# Fitting an antibody to the helices of profilin

How can an antibody grip a surface where aromatic rings, histidines and charged side chains lie close together? It has to bury the rings while leaving the polar groups either water or a partner. That is the problem posed by this largely helical site on profilin, an actin-binding protein, here from insects of the group Neoptera.

Profilin sequence: MSSWQDYVDKHLLASRCVTKAAIAGHDGNVWAKSDGFDVSKEELSKIALGFENQDTLTSSGITLASVRYIYLSGTDKVIRAKQGKVGAHCVKTQQTIVVSLYEDPVQPQQAALVVEKLGDHLVAHGY

Starting antibody variable domains: VH: QITLKESGPTLVKPTQTLTLTCTFSGFSLSNVNVAVSWIRQPPGKALEWLASIYGSDDKTYNPSLKSRLTVTKDTSKNQVVLTMTNMDPVDTATYYCARIRHFAFAYWGQGTLVTVSS VL: DIQMTQSPSSLSTSVGDRVTITCRASQDSHSFFAWYQQKPGKAPKLLIYDNTKLQSGVASRFSGSGSGTDFTFTISSLQPEDVATYFCQQHGVFIITFGQGTKLEIK

Co-folded model of the target and the binder:
């Protein structure tokens, strides 16, 4: 039993800094997502692997809900990407990845704070 | 062994600021995988969560008390400090620090009673 | 915000009896839920976390169940040392709320 949907709805989306979001396992299985964010297991599993294979991200970017985003930067725990006016901010925790989209006029740093706060929270609780 | 202990004044006058220190051992807040919380309990009443501070230095506060609360840490001393402004007799309670993990509190300090009166 | 309504407020029963305590959340939050025992003058002791998981070192007669808005704590066979106050806790998104407690006594 899980309250993962509340993290999407009441933290990520409620911040008004994130327009679409999903929480998934490292295997790409979705635990929770916002309505209409049609991410696939294949897309999410590739992102999960990309945290450790950043050269792959530089050449291919990331794909979320069939939209390709150009890789901008990242670490073993953070991926930032963009397509036009839409940015993606993704974090990896012990058991999850959190993927999120944001749009102008939201600044990249605003989205990062909201998404990484959740990531740090999950890590602190063993997720 | 994980232990926590609260320290600070036991008597505070109305309007004064309360400062409490939680000293702990068996873990470090340099580790992003841990958090420490403050919880209070008025005599004979329910527990009330006040604030949490994480190894990342992220802080969360009870919304009804947020304007009066500040939590900080000193990682080198294994300490967390709670400051609560504008104390009132209704704030009389036993104050606990506790470690949270898996969304629950498995390790608690013994608590310290703070009385607010003239 | 989510309020927790715990019932009953007190309960007096006999050794060996089954005890049931409930908590109801004011709305369906899919929260992480925990149960605590508290004896006079002592800090709370965690019994159940993540709705149903028994904390290490806690007797198997204690259990938790439930989902949505309704959560149940059970002592399968009451023992003399179980005299205490019991309360629930939910952890929502960054917000933590406790129930008012149930004082358990033995007749």
């Amino acid at each position: 039993m899980s309250s993962w949907q509340d993290y999407v709805d009441k933290h990520l989306l409620a911040s008004r800094c994130v327009t679409k979001a999903a929480i998934a396992g490292h295997d790409g299985n979705v635990w929770a997502k916002s309505d209409g964010f049609d991410v696939s297991k294949e897309e999410l599993s590739k992102i999960a692997l990309g945290f450790e294979n950043q050269d792959t991200l530089t050449s291919s970017g990331i794909t979320l809900a069939s939209v390709r985003y150009i890789y901008l930067s990242g670490t073993d725990k953070v991926i930032r990407a963009k397509q036009g006016k839409v940015g993606a901010h993704c974090v990896k925790t012990q058991q999850t990845i959190v993927v999120s989209l944001y749009e102008d006029p939201v600044q990249p740093q605003q989205a990062a704070l909201v998404v990484e706060k959740l990531g740090d929270h999950l890590v602190a609780h063993g997720y | 062994q994980i232990t926590l202990k609260e320290s600070g004044p036991t008597l505070v006058k109305p309007t004064q600021t309360l400062t409490l220190t939680c000293t702990f051992s068996g873990f470090s807040l340099s580790n992003v995988n841990v958090a420490v919380s403050w919880i209070r309990q008025p005599p004979g009443k329910a527990l009330e969560w006040l604030a949490s501070i994480y190894g990342s230095d992220d802080k969360t506060y009870n919304p009804s008390l947020k304007s009066r609360l500040t939590v900080t840490k000193d990682t080198s001393k294994n300490q967390v400090v709670l400051t609560m402004t504008n104390m009132d007799p209704v704030d009389t309670a036993t104050y606990y620090c506790a470690r949270i993990r898996h969304f629950a509190f498995a390790y608690w300090g013994q608590g310290t009673l703070v009385t607010v009166s003239s | 915000d989510i309020q927790m309504t715990q019932s009953p407020s007190s309960l007096s029963t006999s050794v060996g009896d089954r005890v049931t305590i409930t908590c109801r959340a004011s709305q369906d939050s899919h929260s992480f839920f925990a149960w605590y025992q508290q004896k006079p003058g002592k800090a709370p002791k965690l019994l159940i976390y993540d709705n149903t998981k028994l904390q290490s070192g806690v007797a198997s007669r204690f259990s938790g169940s439930g989902s949505g808005t309704d959560f149940t704590f059970t002592i399968s066979s009451l023992q003399p040392e179980d005299v205490a106050t019991y309360f629930c806790q939910q952890h929502g998104v960054f917000i933590i709320t406790f129930g008012q407690g149930t004082k358990l006594e033995i007749k």

Every structure and verdict on binding below is computed, and none is measured. Residues are numbered sequentially along each chain, not by an antibody convention. Each mutant is compared with the parent, meaning the best design up to that point.

## 1. Light-chain H91->I

Light-chain H91, in CDR-L3, grazes profilin H121 and H125. What does a nonpolar isoleucine do here?

The mutant is expected to be a weaker binder, so the parent stays. It cannot be placed reliably on profilin, which leaves the cause unclear.

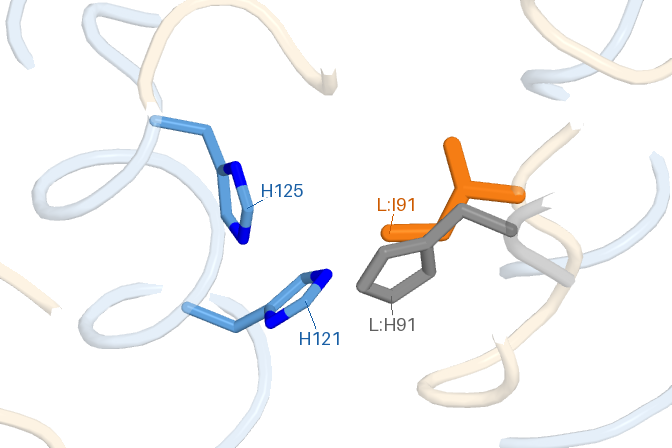
Light-chain H91->I beside profilin H121 and H125, with the old side chain gray, the new one orange and profilin's residues blue. Here and below, any dashes link polar atoms that lie close in one sampled model; a bond that most other predictions lack is treated as absent in the text.

## 2. Light-chain F32->L

In CDR-L1, light-chain F32 rests against profilin S3 and W4. Can leucine stand in for the ring?

A weaker binder is expected, and F32 is kept. No dependable pose emerges, but leucine may lack the broad, flat face that suits a neighboring tryptophan.

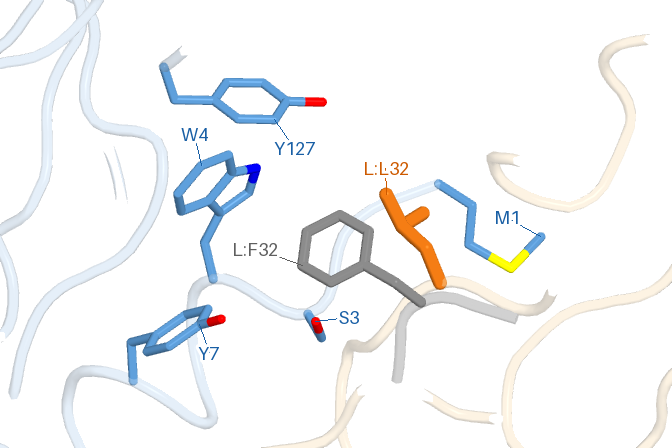
Light-chain F32->L, laid onto the parent's pose, near profilin S3, W4 and Y7.

## 3. Heavy-chain Y54->S

Heavy-chain Y54, in CDR-H2, hydrogen-bonds to profilin H121 and H125 and leans on A124. What follows from shrinking it to serine?

This mutant is expected to be a far stronger binder and becomes the parent. Serine only brushes A124, but other contacts form. Heavy-chain D58 makes a salt bridge with profilin K117, heavy-chain H102 meets profilin Y127, and light-chain H91 hydrogen-bonds to profilin H125, which loses its bond to the heavy-chain F103 backbone. Despite its own bonds, the bulky tyrosine probably keeps the surrounding loops from settling.

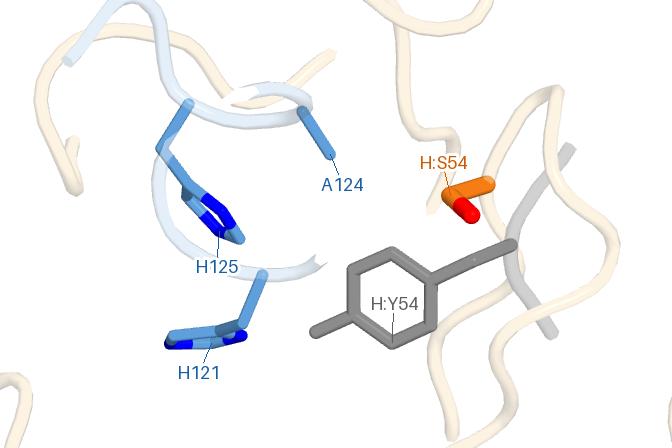
Heavy-chain Y54->S with profilin H121, A124 and H125.

## 4. Light-chain F32->Y

Light-chain F32 now touches profilin S3, W4 and Y7. How does an added hydroxyl fare?

The prediction is for a much weaker binder, and the parent stands. Tyrosine stays against S3 and W4 and hydrogen-bonds to W4, but no longer packs against Y7. Also lost are the backbone hydrogen bonds from light-chain S31 and G92 to profilin S3 and Y7, respectively, and the contact of heavy-chain F103 with profilin H121. Making room for the hydroxyl seems to disturb the wider fit.

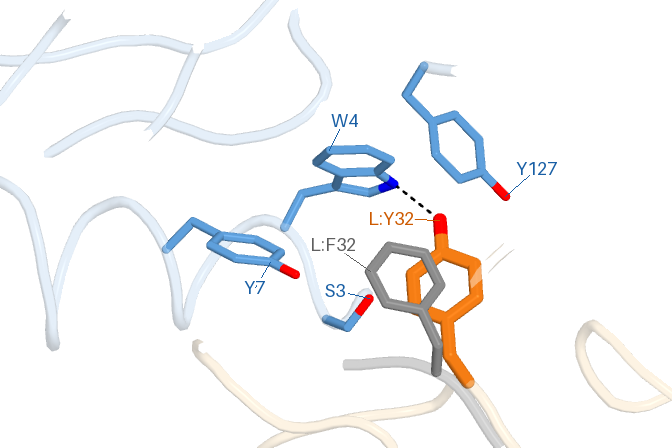
Light-chain F32->Y among profilin S3, W4, Y7 and Y127.

## 5. Light-chain S29->R

Light-chain S29, in CDR-L1, lies just within reach of profilin D6 and K10. Does arginine suit this charged pair?

The mutant is expected to bind far more weakly and is dropped. Its pose is uncertain, so crowding or repulsion from K10 is only a guess.

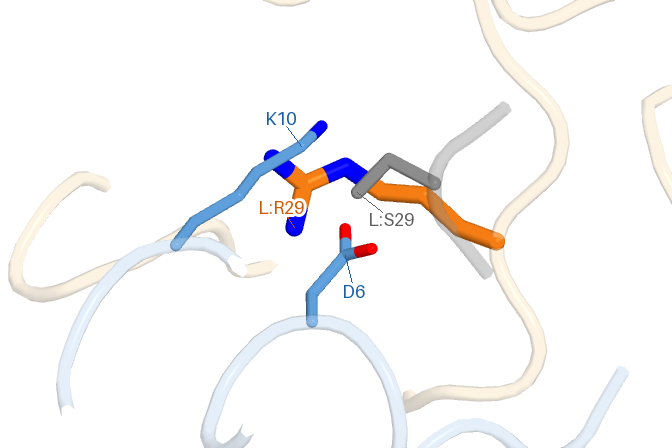
Light-chain S29->R, laid onto the parent's pose, near profilin D6 and K10.

## 6. Light-chain D50->Y

From CDR-L2, light-chain D50 makes glancing contact with profilin Y127. What if it becomes a tyrosine too?

A far weaker binder is expected, so D50 remains. No trustworthy pose shows why, though the ring may simply lack room.

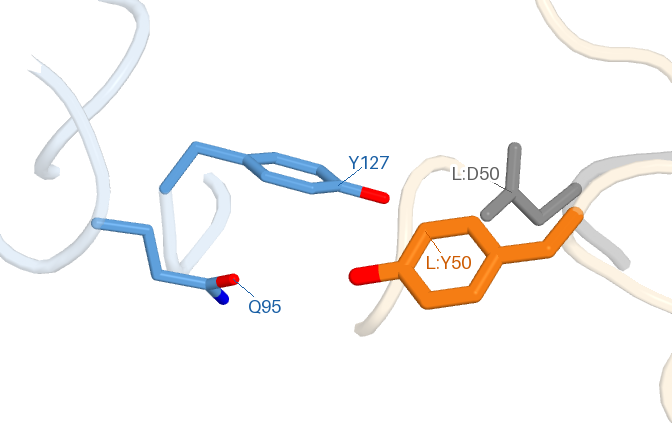
Light-chain D50->Y, laid onto the parent's pose, near profilin Q95 and Y127.

## 7. Light-chain H30->S + V93->F

Light-chain H30, in CDR-L1, skims profilin M1, S2, S3 and D6, while light-chain V93, in CDR-L3, sits against profilin D6, Y7 and H11. What comes of shrinking one and enlarging the other?

Together they are expected to give a much weaker binder, and neither is kept. The complex is not modelled with confidence, and this mutant cannot separate the two effects.

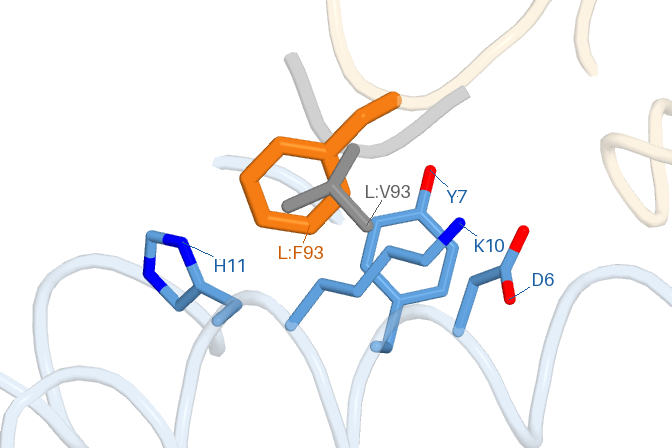
Light-chain V93->F with profilin D6, Y7, K10 and H11.

## 8. Heavy-chain D58->S + light-chain H91->I

Heavy-chain D58, in CDR-H2, forms a salt bridge with profilin K117, and light-chain H91 hydrogen-bonds to profilin H125. What happens when both are replaced?

The mutant is expected to be a stronger binder, and both replacements pass into the parent. The serine lightly touches profilin D120, the isoleucine grazes H121 and H125, and light-chain F94 gains contact with profilin L118. Polar bonds may barely repay the cost of shedding water here. Neither replacement can take the credit alone, and H91->I by itself is unfavorable in the starting design.

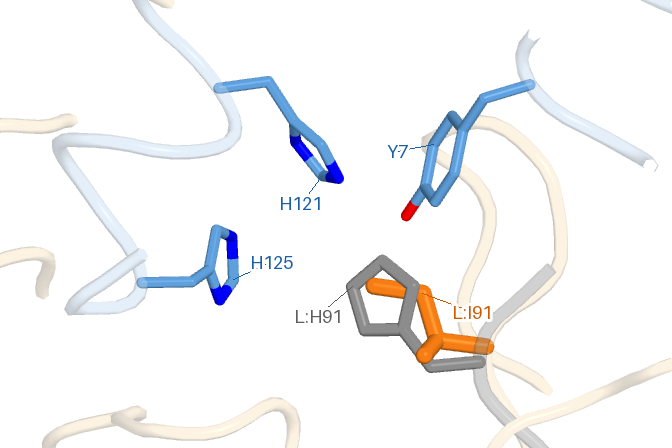
Light-chain H91->I with profilin Y7, H121 and H125.

## 9. Heavy-chain N33->Q + light-chain F32->L

Heavy-chain N33, in CDR-H1, brushes profilin Q94, V123, A124 and G126, while light-chain F32 covers profilin S3 and W4. How do a longer amide and a leucine combine?

Predicted binding is far weaker, leaving the parent unchanged. Glutamine touches and hydrogen-bonds to Q94, but leucine keeps only S3. Light-chain S31 loses its backbone bond to profilin S3, and light-chain F94 leaves profilin L118. Given mutant 2, the missing ring probably contributes.

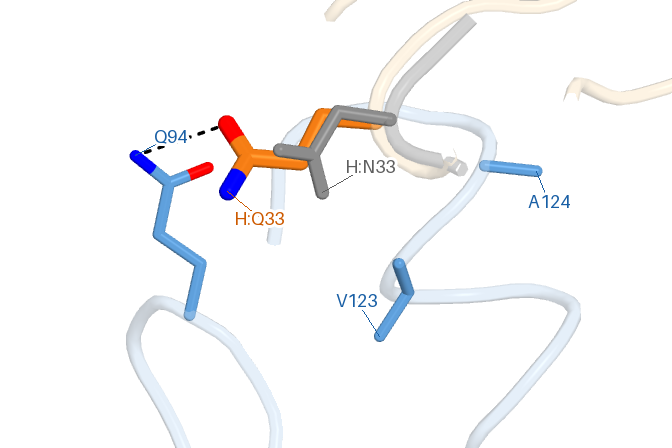
Heavy-chain N33->Q with profilin Q94, V123 and A124.

## 10. Light-chain V93->F

Light-chain V93 still nestles against profilin D6, Y7 and H11. What does phenylalanine do on its own?

It is expected to make a far weaker binder, so valine stays. There is no reliable pose, but the ring is plausibly too large, which could also account for mutant 7.

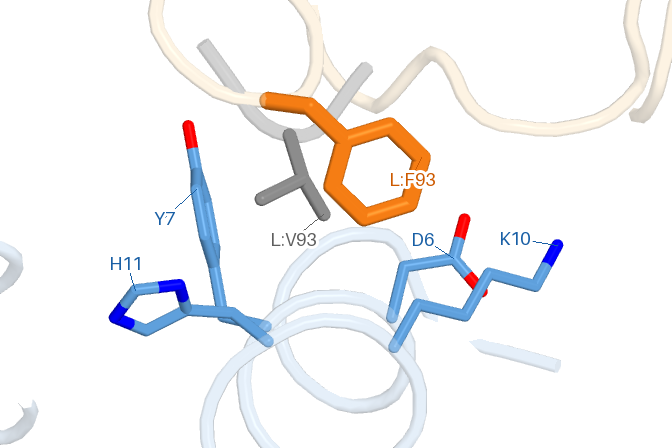
Light-chain V93->F beside profilin D6, Y7, K10 and H11.

## 11. Light-chain F32->I

Light-chain F32 lies on profilin S3 and W4. Does isoleucine, which branches closer to the backbone than leucine, fit this spot?

The mutant is expected to be a weaker binder and is set aside. Isoleucine touches S3, and both its backbone and that of light-chain H30 gain hydrogen bonds to that residue. Packing against W4 disappears, however, again suggesting that the flat ring matters.

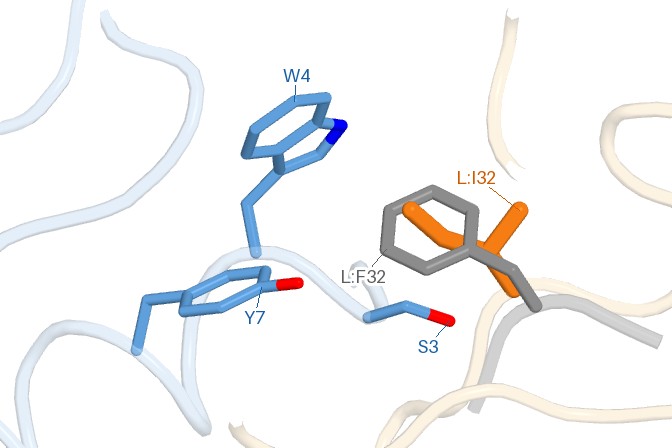
Light-chain F32->I with profilin S3, W4 and Y7.

## 12. Light-chain G92->Y

Light-chain G92, in CDR-L3, scarcely reaches profilin Y7. What is the effect of a large side chain where there is none?

A stronger binder is expected, and this mutant becomes the parent. Tyrosine lies against profilin D6 and K10. The backbone of light-chain V93 gains hydrogen bonds to profilin Y7 and H121, although light-chain V93 and F94 give up packing against profilin H11 and L118, respectively. The ring probably covers unused surface and reseats the loop.

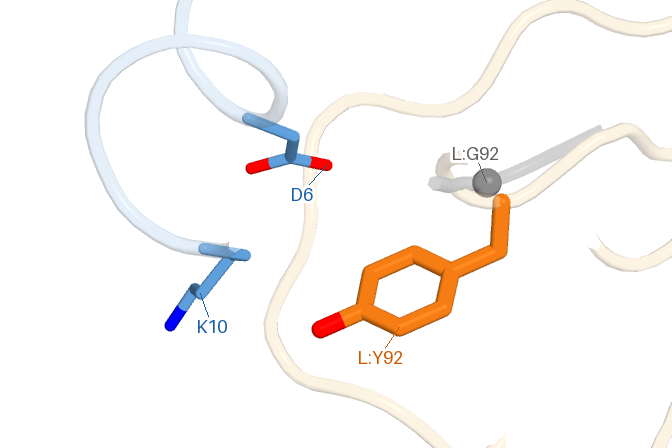
Light-chain G92->Y with profilin D6 and K10.

## 13. Heavy-chain F103->Q

Heavy-chain F103, in CDR-H3, contacts profilin W4, Y7, H121, H125 and Y127. All five can form hydrogen bonds, so would glutamine serve?

The mutant is expected to be a far weaker binder, and F103 is retained. The antibody adopts a different pose, with glutamine hydrogen-bonding to profilin Q95 and the G126 backbone while touching G126 and Y127. Phenylalanine likely anchors the parent in this cluster of rings.

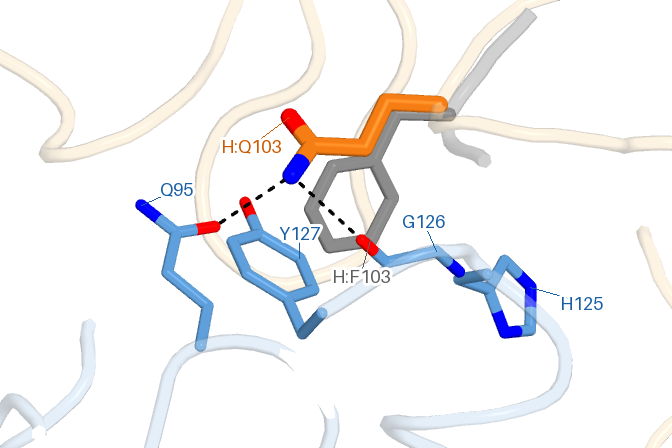
Heavy-chain F103->Q, with the parent laid onto the new pose, near profilin Q95, H125, G126 and Y127.

## 14. Light-chain V93->F

Light-chain V93 now rests on profilin Y7 and bonds through its backbone to Y7 and H121. How does phenylalanine fare with light-chain Y92 next door?

Once more a much weaker binder is expected, and valine stays. The ring reaches profilin Y7, K10 and H11, and light-chain H30 gains a backbone bond to profilin S3. Yet the bond to H121 goes, heavy-chain R101 and H102 lose profilin G126, and H102 also loses profilin Y127. The added bulk may lever CDR-H3 away.

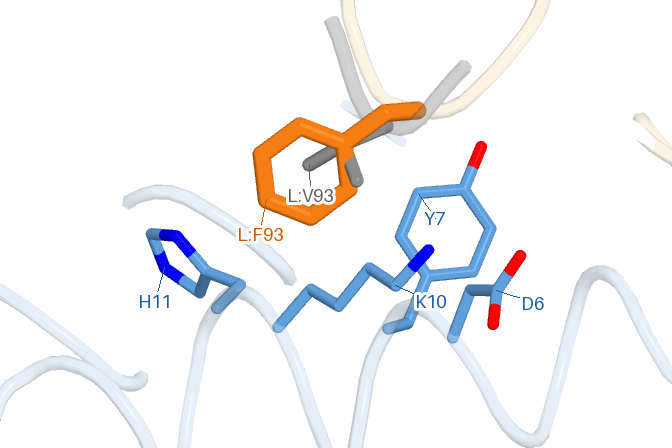
Light-chain V93->F near profilin D6, Y7, K10 and H11.

## 15. Heavy-chain N33->P

Heavy-chain N33 makes faint contact with profilin Q94 and the stretch from V123 to G126. What does a rigid proline bring?

Binding is predicted to be weaker, so N33 remains. Proline meets profilin V123 as heavy-chain V32 loses it, and heavy-chain A35 gains a backbone-to-backbone bond with profilin A124. These exchanges do not readily explain the result.

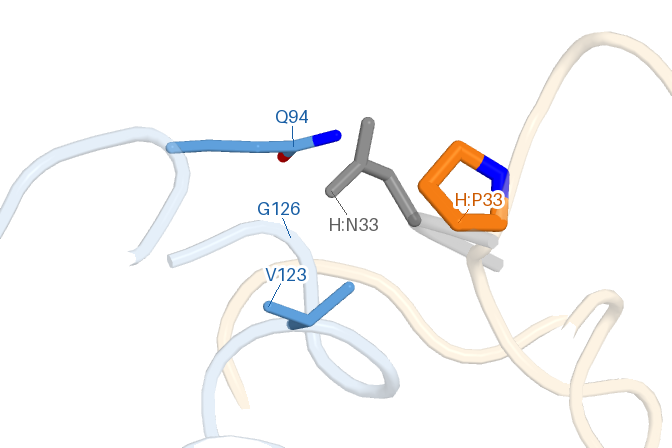
Heavy-chain N33->P with profilin Q94, V123 and G126.

## 16. Heavy-chain S54->E

Heavy-chain S54 now sits against profilin A124. How does a longer, charged glutamate compare?

The mutant is expected to be a weaker binder, and serine is kept. Glutamate retains A124 and hydrogen-bonds to profilin H121, while heavy-chain S56 reaches profilin D120. However, heavy-chain R101, heavy-chain F103 and light-chain H30 lose profilin G126, W4 and M1, respectively. As with tyrosine, a larger side chain seems to gain a local bond at the expense of the overall fit.

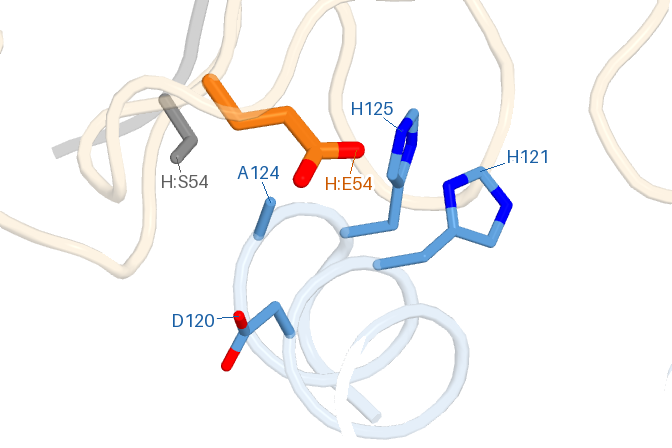
Heavy-chain S54->E with profilin D120, H121, A124 and H125.

## What this site wants

The best design is mutant 12, which carries heavy-chain Y54->S + D58->S and light-chain H91->I + G92->Y. It has a confidently modelled interface and is expected to be a far stronger binder than the starting antibody.

Its sequence: VH: QITLKESGPTLVKPTQTLTLTCTFSGFSLSNVNVAVSWIRQPPGKALEWLASISGSDSKTYNPSLKSRLTVTKDTSKNQVVLTMTNMDPVDTATYYCARIRHFAFAYWGQGTLVTVSS VL: DIQMTQSPSSLSTSVGDRVTITCRASQDSHSFFAWYQQKPGKAPKLLIYDNTKLQSGVASRFSGSGSGTDFTFTISSLQPEDVATYFCQQIYVFIITFGQGTKLEIK

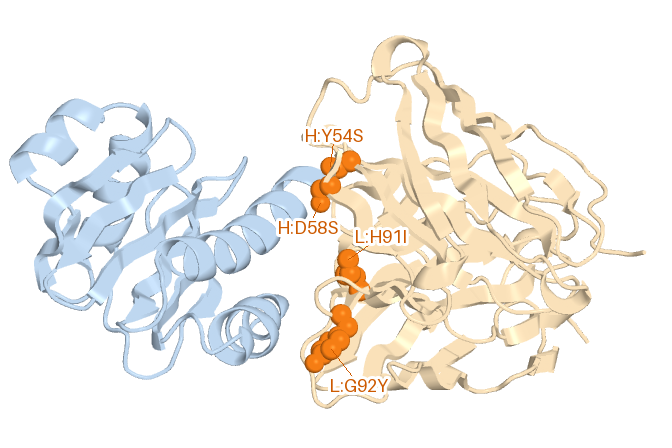
The final complex, with profilin pale blue, the antibody pale orange and the side chains that differ from the start as orange spheres.

The predictions favor an aromatic core: heavy-chain F103 among profilin W4, Y7, H121, H125 and Y127, and light-chain F32 against profilin S3, W4 and Y7. In CDR-L3 they favor tyrosine at light-chain 92, over profilin D6 and K10, beside a compact valine at 93. Light-chain F94 and heavy-chain I100 to H102 also line the modelled interface, though no mutant tests them.

A small serine is preferred at heavy-chain 54, and serine at heavy-chain 58 with isoleucine at light-chain 91 is favored as a pair.

The predictions argue against replacing either core phenylalanine, putting proline at heavy-chain 33, or adding bulk at heavy-chain 54 or light-chain 29, 50 and 93. Above all, they favor side chains that let the loops settle together over those that add one hydrogen bond and displace their neighbors.